A nanobody against an importin N-terminal domain-containing protein from Digenea

The target was an importin N-terminal domain-containing protein from Digenea, possibly a single domain of it, and the binder was a 114-residue nanobody (VHH). All structures and binding outcomes here came from computer prediction, and none was measured in an experiment.

Target sequence: MDATAESVASAFAVVLGQEQGDRRLAEQRLTALEVLDSYPIVLANLTTDEQVAVGIRQLAAITLKQYVYNHWSETECPNFKPPQPSDEKPTTEL

Starting design: QVQLVESGGGLVQVGGSLRLSCVVSGSIFSISTVGWYRQAPGKRREMVADITAEGSTNYAGSVKGRFTISRDNAKKTSYLQMNNVKPEDTGVYYCRLRGVSEYWGQGTQVTVSS

Backbone model:
């Protein structure tokens, strides 16, 4: 069942101008999808799917990179006690 | 809701030509790979041709040089141009979307007669 994957890919297609639709609505849908636990996995799957348009794969890859950066930045938010420097954990998944 | 509808099948004489169409409803056509498959009675469904969103094509050896796959993303339609048809081309032809999700059409019959 790839309903979340279809929702992300469809919104990406509208944002990229590859499909008809309301770009602002597509961006709102993406904002809502970004809170799902499966979102980074969907992005990773889209990035590597050879049957999906190159532009979608590229956008998924860029979006995943930004997603990982934003979660890293959230742990350094001024409202939290910063973790010790040794708490940094590089990972290829997330 | 994604639906695929094939058309253009029918009776064609050996050496003749026929053009099949697959019209797709839904928002993922332009970003998906489209394929055409066929199945003769008593045989397994086999790939005939596919075309990526970028327009790259791949053909089964048995049809290369005779069949041409194409797509028109504005019309959400894929075409299979069948030239110089042979009796072995007889069967039910299906279109398929691949990528984000997989969808199949219901098929259109092609019958090659002498």
């Amino acid at each position: 069942m790839d309903a979340t994957a279809e929702s992300v890919a469809s919104a990406f297609a509208v944002v990229l101008g590859q499909e008809q639709g309301d770009r602002r609505l597509a961006e709102q849908r993406l904002t809502a999808l970004e809170v799902l636990d499966s979102y980074p996995i969907v992005l990773a799957n889209l990035t590597t799917d050879e049957q999906v348009a190159v532009g979608i794969r590229q956008l998924a890859a860029i979006t995943l990179k930004q997603y990982v950066y934003n979660h890293w930045s959230e742990t350094e938010c001024p409202n939290f006690k910063p973790p010790q420097p040794s708490d940094e954990k590089p990972t290829t998944e997330l | 809701q994604v639906q695929l509808v094939e058309s253009g099948g029918g009776l064609v004489q050996v050496g003749g030509s026929l053009r099949l169409s697959c019209v797709v409803s839904g928002s993922i056509f332009s970003i998906s790979t489209v394929g055409w498959y066929r199945q003769a009675p008593g045989k397994r469904r086999e790939m005939v041709a596919d075309i990526t969103a970028e327009g790259s094509t791949n053909y089964a050896g048995s049809v290369k040089g005779r069949f041409t796959i194409s797509r028109d993303n504005a019309k959400k339609t894929s075409y299979l141009q069948m030239n110089n048809v042979k009796p072995e081309d007889t069967g039910v032809y299906y279109c398929r979307l691949r990528g984000v999700s997989e969808y199949w059409g219901q098929g259109t019959q092609v019958t090659v007669s002498s």

Residues are numbered sequentially along each chain, not by an antibody scheme.

The starting design sat across helices and loops of the target. In CDR1, I31 packed against the target's A9, A53 and I56 and made a backbone hydrogen bond with that A53. Binder S27 hydrogen-bonded to target S10, binder S30 to target E19 and the backbone of Q18, and binder T33 to target Q51. In CDR2, the binder's own A53 rested on the target's A53, and E54 packed against target V54 and hydrogen-bonded to its backbone. Framework K76 formed a salt bridge with target E19. In CDR3, R98 lay against target Q51, V100 covered target A5, E6 and A9, and S101 and Y103 hydrogen-bonded to E6.

A script chose the swaps, and each step was made on the best design so far, the incumbent, and compared with it.

Step 1. The predicted affinity conferred by R98K exceeded that of the starting design. In CDR3, the arginine had packed against Q51 in a target loop, and the lysine did the same. Lysine keeps the positive charge with a smaller end group, which may have fitted more easily there, but the contacts did not explain the gain. R98K was carried forward.

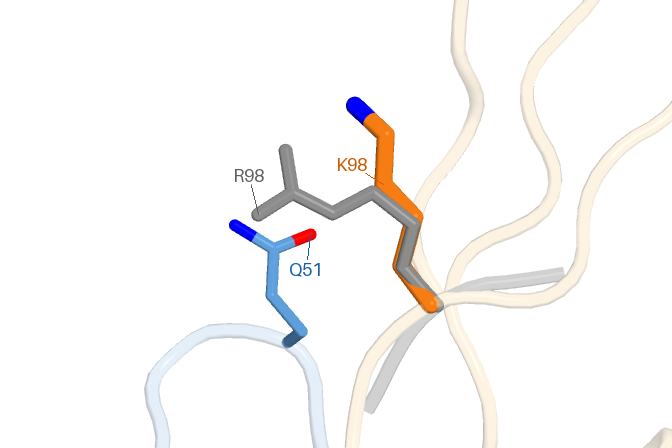
R98K beside target Q51, with the old side chain in gray, the new one in orange and the target's residues in blue. Each close-up shows one of several predicted models, with close polar atoms joined by dashes; the discussion ignores those that don't recur across predictions.

Step 2. According to the prediction, the I31R variant bound the target far worse than the incumbent. The isoleucine in CDR1 had sat among the target's A9, A53 and I56, and with arginine the binder had no reliable placement at all. A long, charged side chain probably could not be accommodated in that nonpolar patch. The incumbent kept I31.

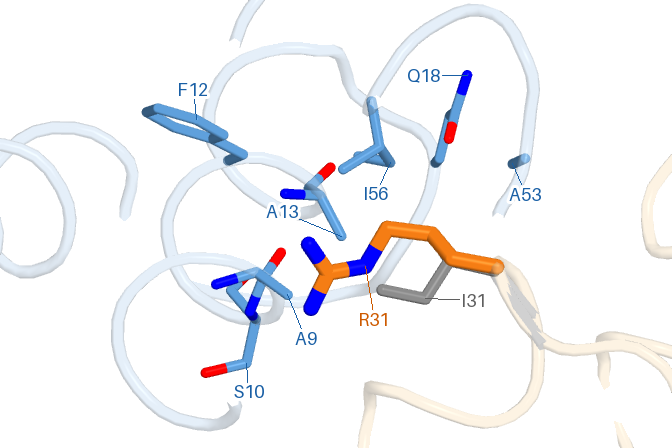
I31R laid onto the earlier design's pose, with target residues including A9, A13, A53 and I56.

Step 3. For variant S30N, modelled target affinity was similar to the incumbent's. Asparagine reproduced the serine's hydrogen bonds to target E19 and the backbone of Q18, as a small polar side chain might be expected to. The bond from binder S27 to target S10, which the incumbent no longer showed, also returned, without a clear benefit. The swap was not adopted at this step.

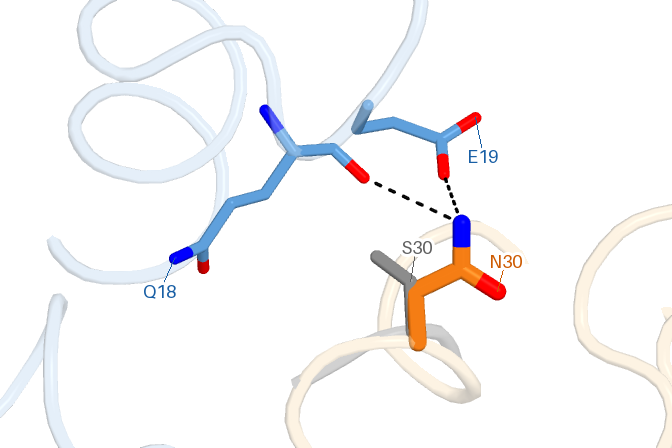
S30N with target Q18 and E19.

Step 4. When the binder underwent I31K/E54Y, its complex with the target was predicted to form far less readily. No dependable pose emerged. Lysine put a charge where I31 had met nonpolar target residues, while tyrosine replaced the CDR2 glutamate that had bonded to the backbone of target V54. The first change resembled I31R, but the two swaps came together and their shares could not be separated. Neither was kept.

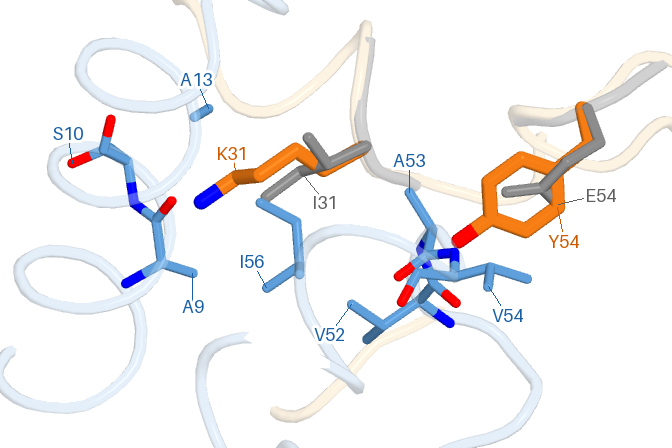
I31K/E54Y laid onto the earlier design's pose, with target residues including A9, A53, V54 and I56.

Step 5. With Y103F, the binder appeared in the model to bind less tightly. The CDR3 tyrosine had packed against the target's helical E6 and hydrogen-bonded to it, whereas phenylalanine only grazed it. Binder I28 and S101 also lost their packing against E6. Since the two side chains differ only by a hydroxyl, that group probably held the ring to the glutamate and helped settle the residues around it. Y103 stayed.

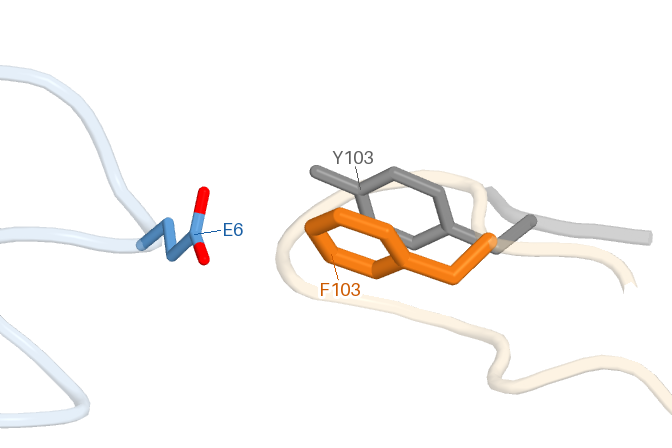
Y103F with target E6.

Step 6. The computed affinity conferred by I28L exceeded that of the incumbent. This CDR1 position packed against target E6 both before and after, and the neighboring S27 regained its hydrogen bond to target S10. Leucine branches farther from the backbone than isoleucine and may have let the loop lie more comfortably along the helix. The S27 bond was unlikely to be the whole reason, since it had also appeared in step 3 without a gain. The incumbent now carried I28L/R98K.

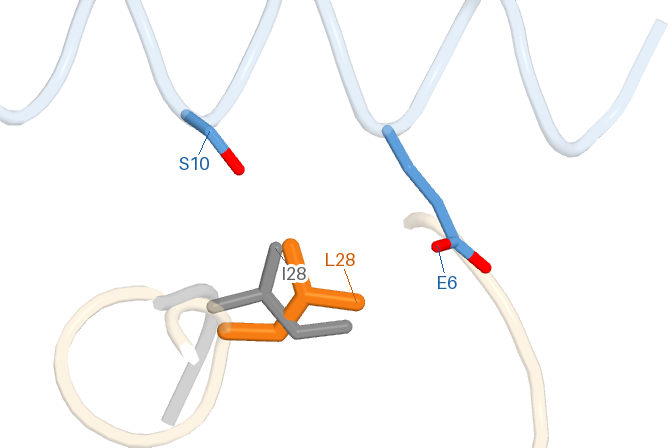
I28L with target E6 and S10.

Step 7. According to the prediction, the S30Y variant bound worse than the incumbent. Tyrosine packed against target Q18 and E19 but lost the hydrogen bonds that serine had made with them. Its hydroxyl sits at the far end of a ring, presumably too distant to take over. This polar loop seemed to reward short-reaching hydrogen bonds more than added bulk, and the swap was dropped.

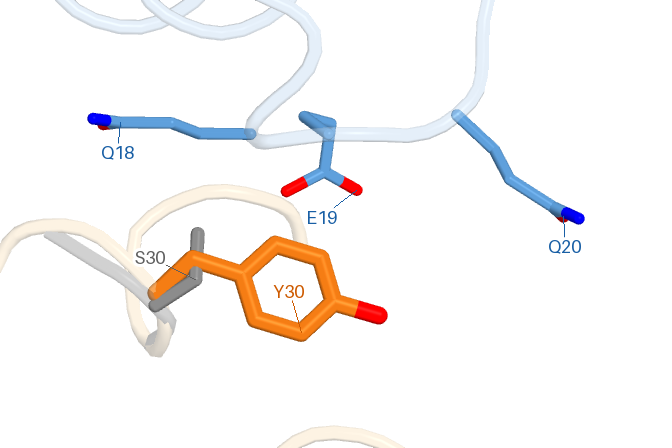
S30Y with target Q18, E19 and Q20.

Step 8. For variant S30I/Y103E, predicted target affinity was far lower than the incumbent's. Isoleucine, whose side chain cannot hydrogen-bond, hardly reached target Q18 and E19. Glutamate at 103 made no lasting contact and may have been repelled by target E6, the tyrosine's former partner. Binder S27 picked up packing against target E19, but V100 came away from target A5, E6 and A9. Either swap could have driven the loss, and both were discarded.

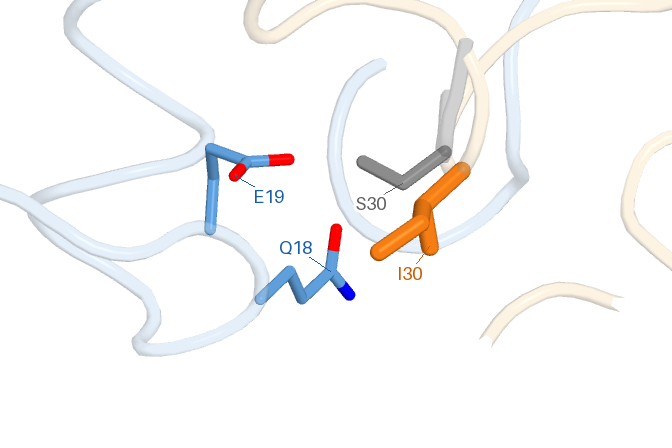
The S30I swap with target Q18 and E19.

Step 9. When the binder underwent A53G, the complex was expected to form far less readily. The CDR2 alanine had packed against the target's A53, and glycine had no stable contact with the target. Removing a single methyl group thus carried a large cost, perhaps because it both emptied a close-fitting spot and made the loop more flexible. The alanine was retained.

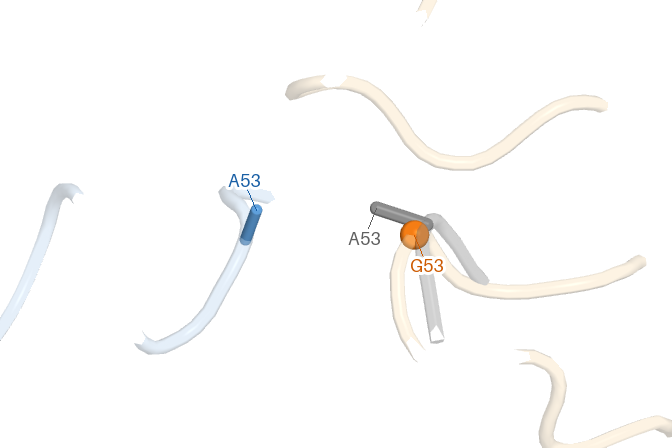
The binder's A53G swap with the target's A53.

Step 10. With V100L, the modelled binder appeared to hold the target less tightly. In the incumbent, this CDR3 valine packed against the target's helical A5, E6, A9 and L46. Leucine gave those up and lay against V52 in a target loop instead. Both side chains are hydrophobic, so shape was the likely issue, with the longer leucine unable to sit where valine had. V100 stayed.

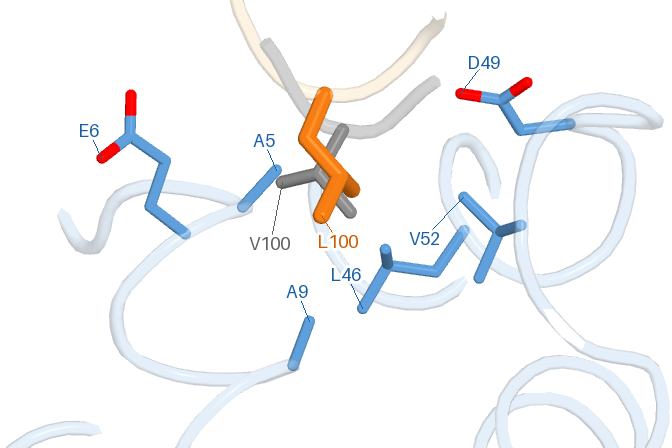
V100L with target A5, E6, A9, L46, D49 and V52.

Step 11. The predicted affinity conferred by S30H/K98V trailed that of the incumbent by a wide margin. The model could not place this variant with confidence, so there were no new contacts to read. Histidine put a ring where serine had bonded to target Q18 and E19, and valine removed the long, charged side chain that had lain against target Q51. Neither swap was tested alone, and neither was carried forward.

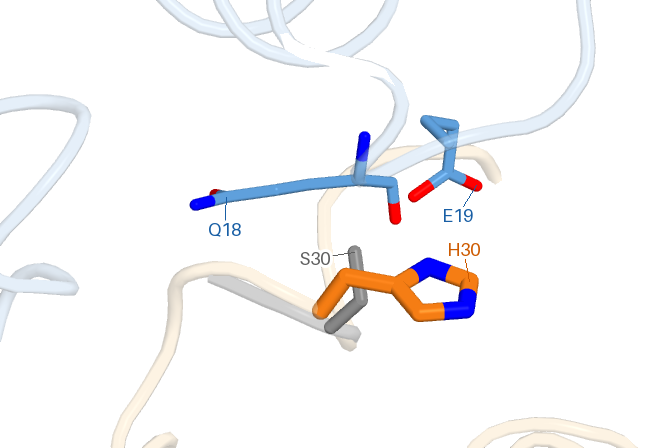
The S30H swap laid onto the earlier design's pose, with target Q18 and E19.

Step 12. According to the prediction, the G99N variant bound far worse than the incumbent. The CDR3 glycine had only brushed target D49, Q51 and V52. Asparagine hydrogen-bonded to D49, packed against Q51 and made a backbone hydrogen bond with target M1, but the adjacent binder V100 lost its packing on target A5, E6 and A9. A side chain at 99 probably reshaped the loop, buying polar contacts at the cost of more valuable packing. G99 was retained.

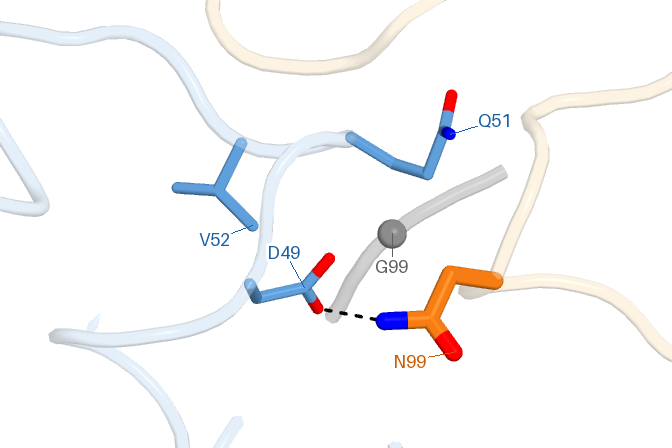
G99N with target D49, Q51 and V52.

Step 13. For variant S30N/S32T, computed target affinity was higher than the incumbent's. N30 kept the hydrogen bonds to target Q18 and E19, and T32, like the serine before it, only skimmed target Q51. The contacts shifted elsewhere. Binder I31 gained packing on target A13, and V100 gained a backbone hydrogen bond to target D49 while leaving L46. Binder T33 lost one bond to the backbone of Q51.

Threonine's extra methyl may have steadied CDR1. S30N alone had been neutral in step 3, but that was before I28L, and S32T was never tried alone, so the credit stayed with the pair. The incumbent became I28L/S30N/S32T/R98K.

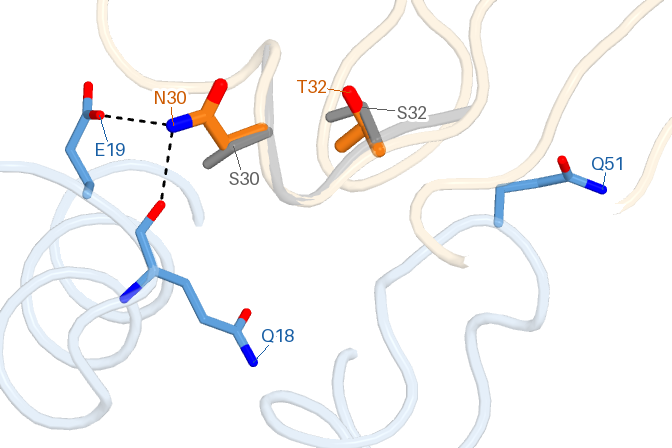
S30N/S32T with target Q18, E19 and Q51.

Step 14. When the binder underwent I31N, the complex was predicted to form far less readily. Isoleucine had been packing against target A9, A13 and I56, with its backbone bonded to the target's A53, and the asparagine variant found no trustworthy pose. Asparagine is uncharged and close to isoleucine in size, so charge and length alone could not account for the losses at this position. The common thread was probably a polar group in a nonpolar patch. I31 stayed.

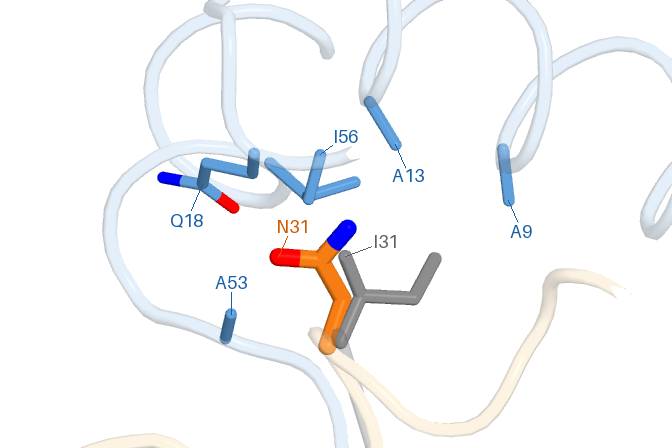
I31N laid onto the earlier design's pose, with target A9, A13, Q18, A53 and I56.

Step 15. With T32R, the binder appeared in the prediction to bind much less tightly. Where threonine had made only glancing contact with target Q51, arginine formed a salt bridge with target D49 and packed against V52. Meanwhile binder I31 lost target A13, and V100 lost target A5 and E6. As in step 12, reaching D49 with a new side chain seemed to pull the binder off the helix. The swap was not kept.

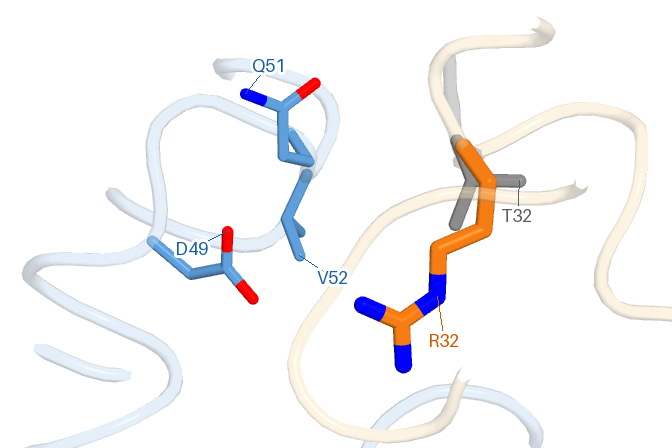
T32R with target D49, Q51 and V52.

Step 16. The modelled affinity conferred by E54V fell far below that of the incumbent. The CDR2 glutamate had packed against target V54 and hydrogen-bonded to its backbone, and the variant had no well-defined pose. Valine might look a natural partner for another valine, but its side chain cannot accept that hydrogen bond, which was probably an important anchor. The incumbent kept E54.

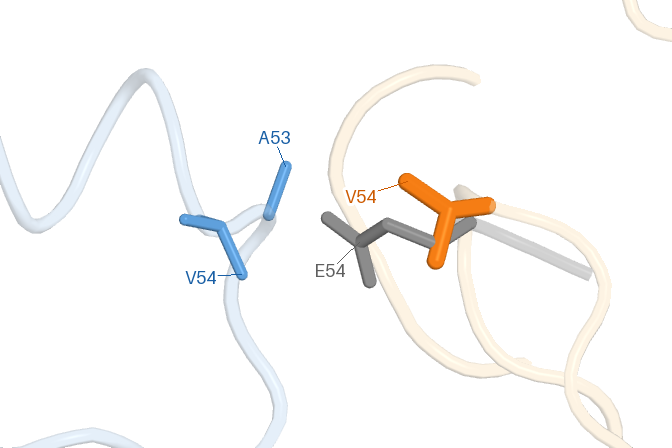
E54V laid onto the earlier design's pose, with the target's A53 and V54.

The best design overall was the incumbent from step 13, carrying I28L/S30N/S32T/R98K. It was predicted to bind far better than the starting design, and its modelled interface was confident.

Final design: QVQLVESGGGLVQVGGSLRLSCVVSGSLFNITTVGWYRQAPGKRREMVADITAEGSTNYAGSVKGRFTISRDNAKKTSYLQMNNVKPEDTGVYYCRLKGVSEYWGQGTQVTVSS

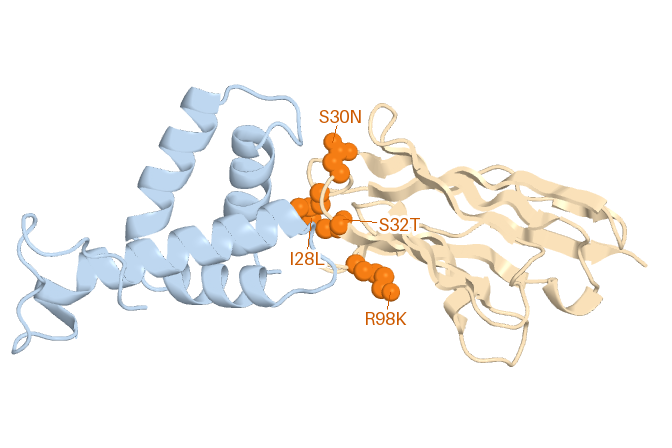
The whole final complex, with the target in pale blue, the binder in pale orange and the side chains that differ from the start as orange spheres.

For this target, the predictions favored closely fitted nonpolar packing flanked by well-placed hydrogen bonds. The packing came from the binder's I31 against target A9, A13 and I56, its compact V100 against target A5, E6 and A9, and its A53 methyl against the target's A53. The favored polar groups were a glutamate at 54 for the backbone of target V54, a tyrosine hydroxyl at 103 for target E6, and a small serine or asparagine at 30 for target Q18 and E19. Binder S27, T33, K76 and S101 also made polar contacts in the final model, but were never varied.

The predicted gains all came from conservative swaps: leucine at 28, lysine at 98, and asparagine at 30 together with threonine at 32. The predictions disfavored polar or charged residues at 31, a bulky ring at 30, glycine at 53, leucine at 100, and loss of the hydrogen-bonding group at 54 or 103. They also favored keeping glycine at 99 and a small residue at 32, since larger side chains there reached target D49 but cost the binder its packing on the helix.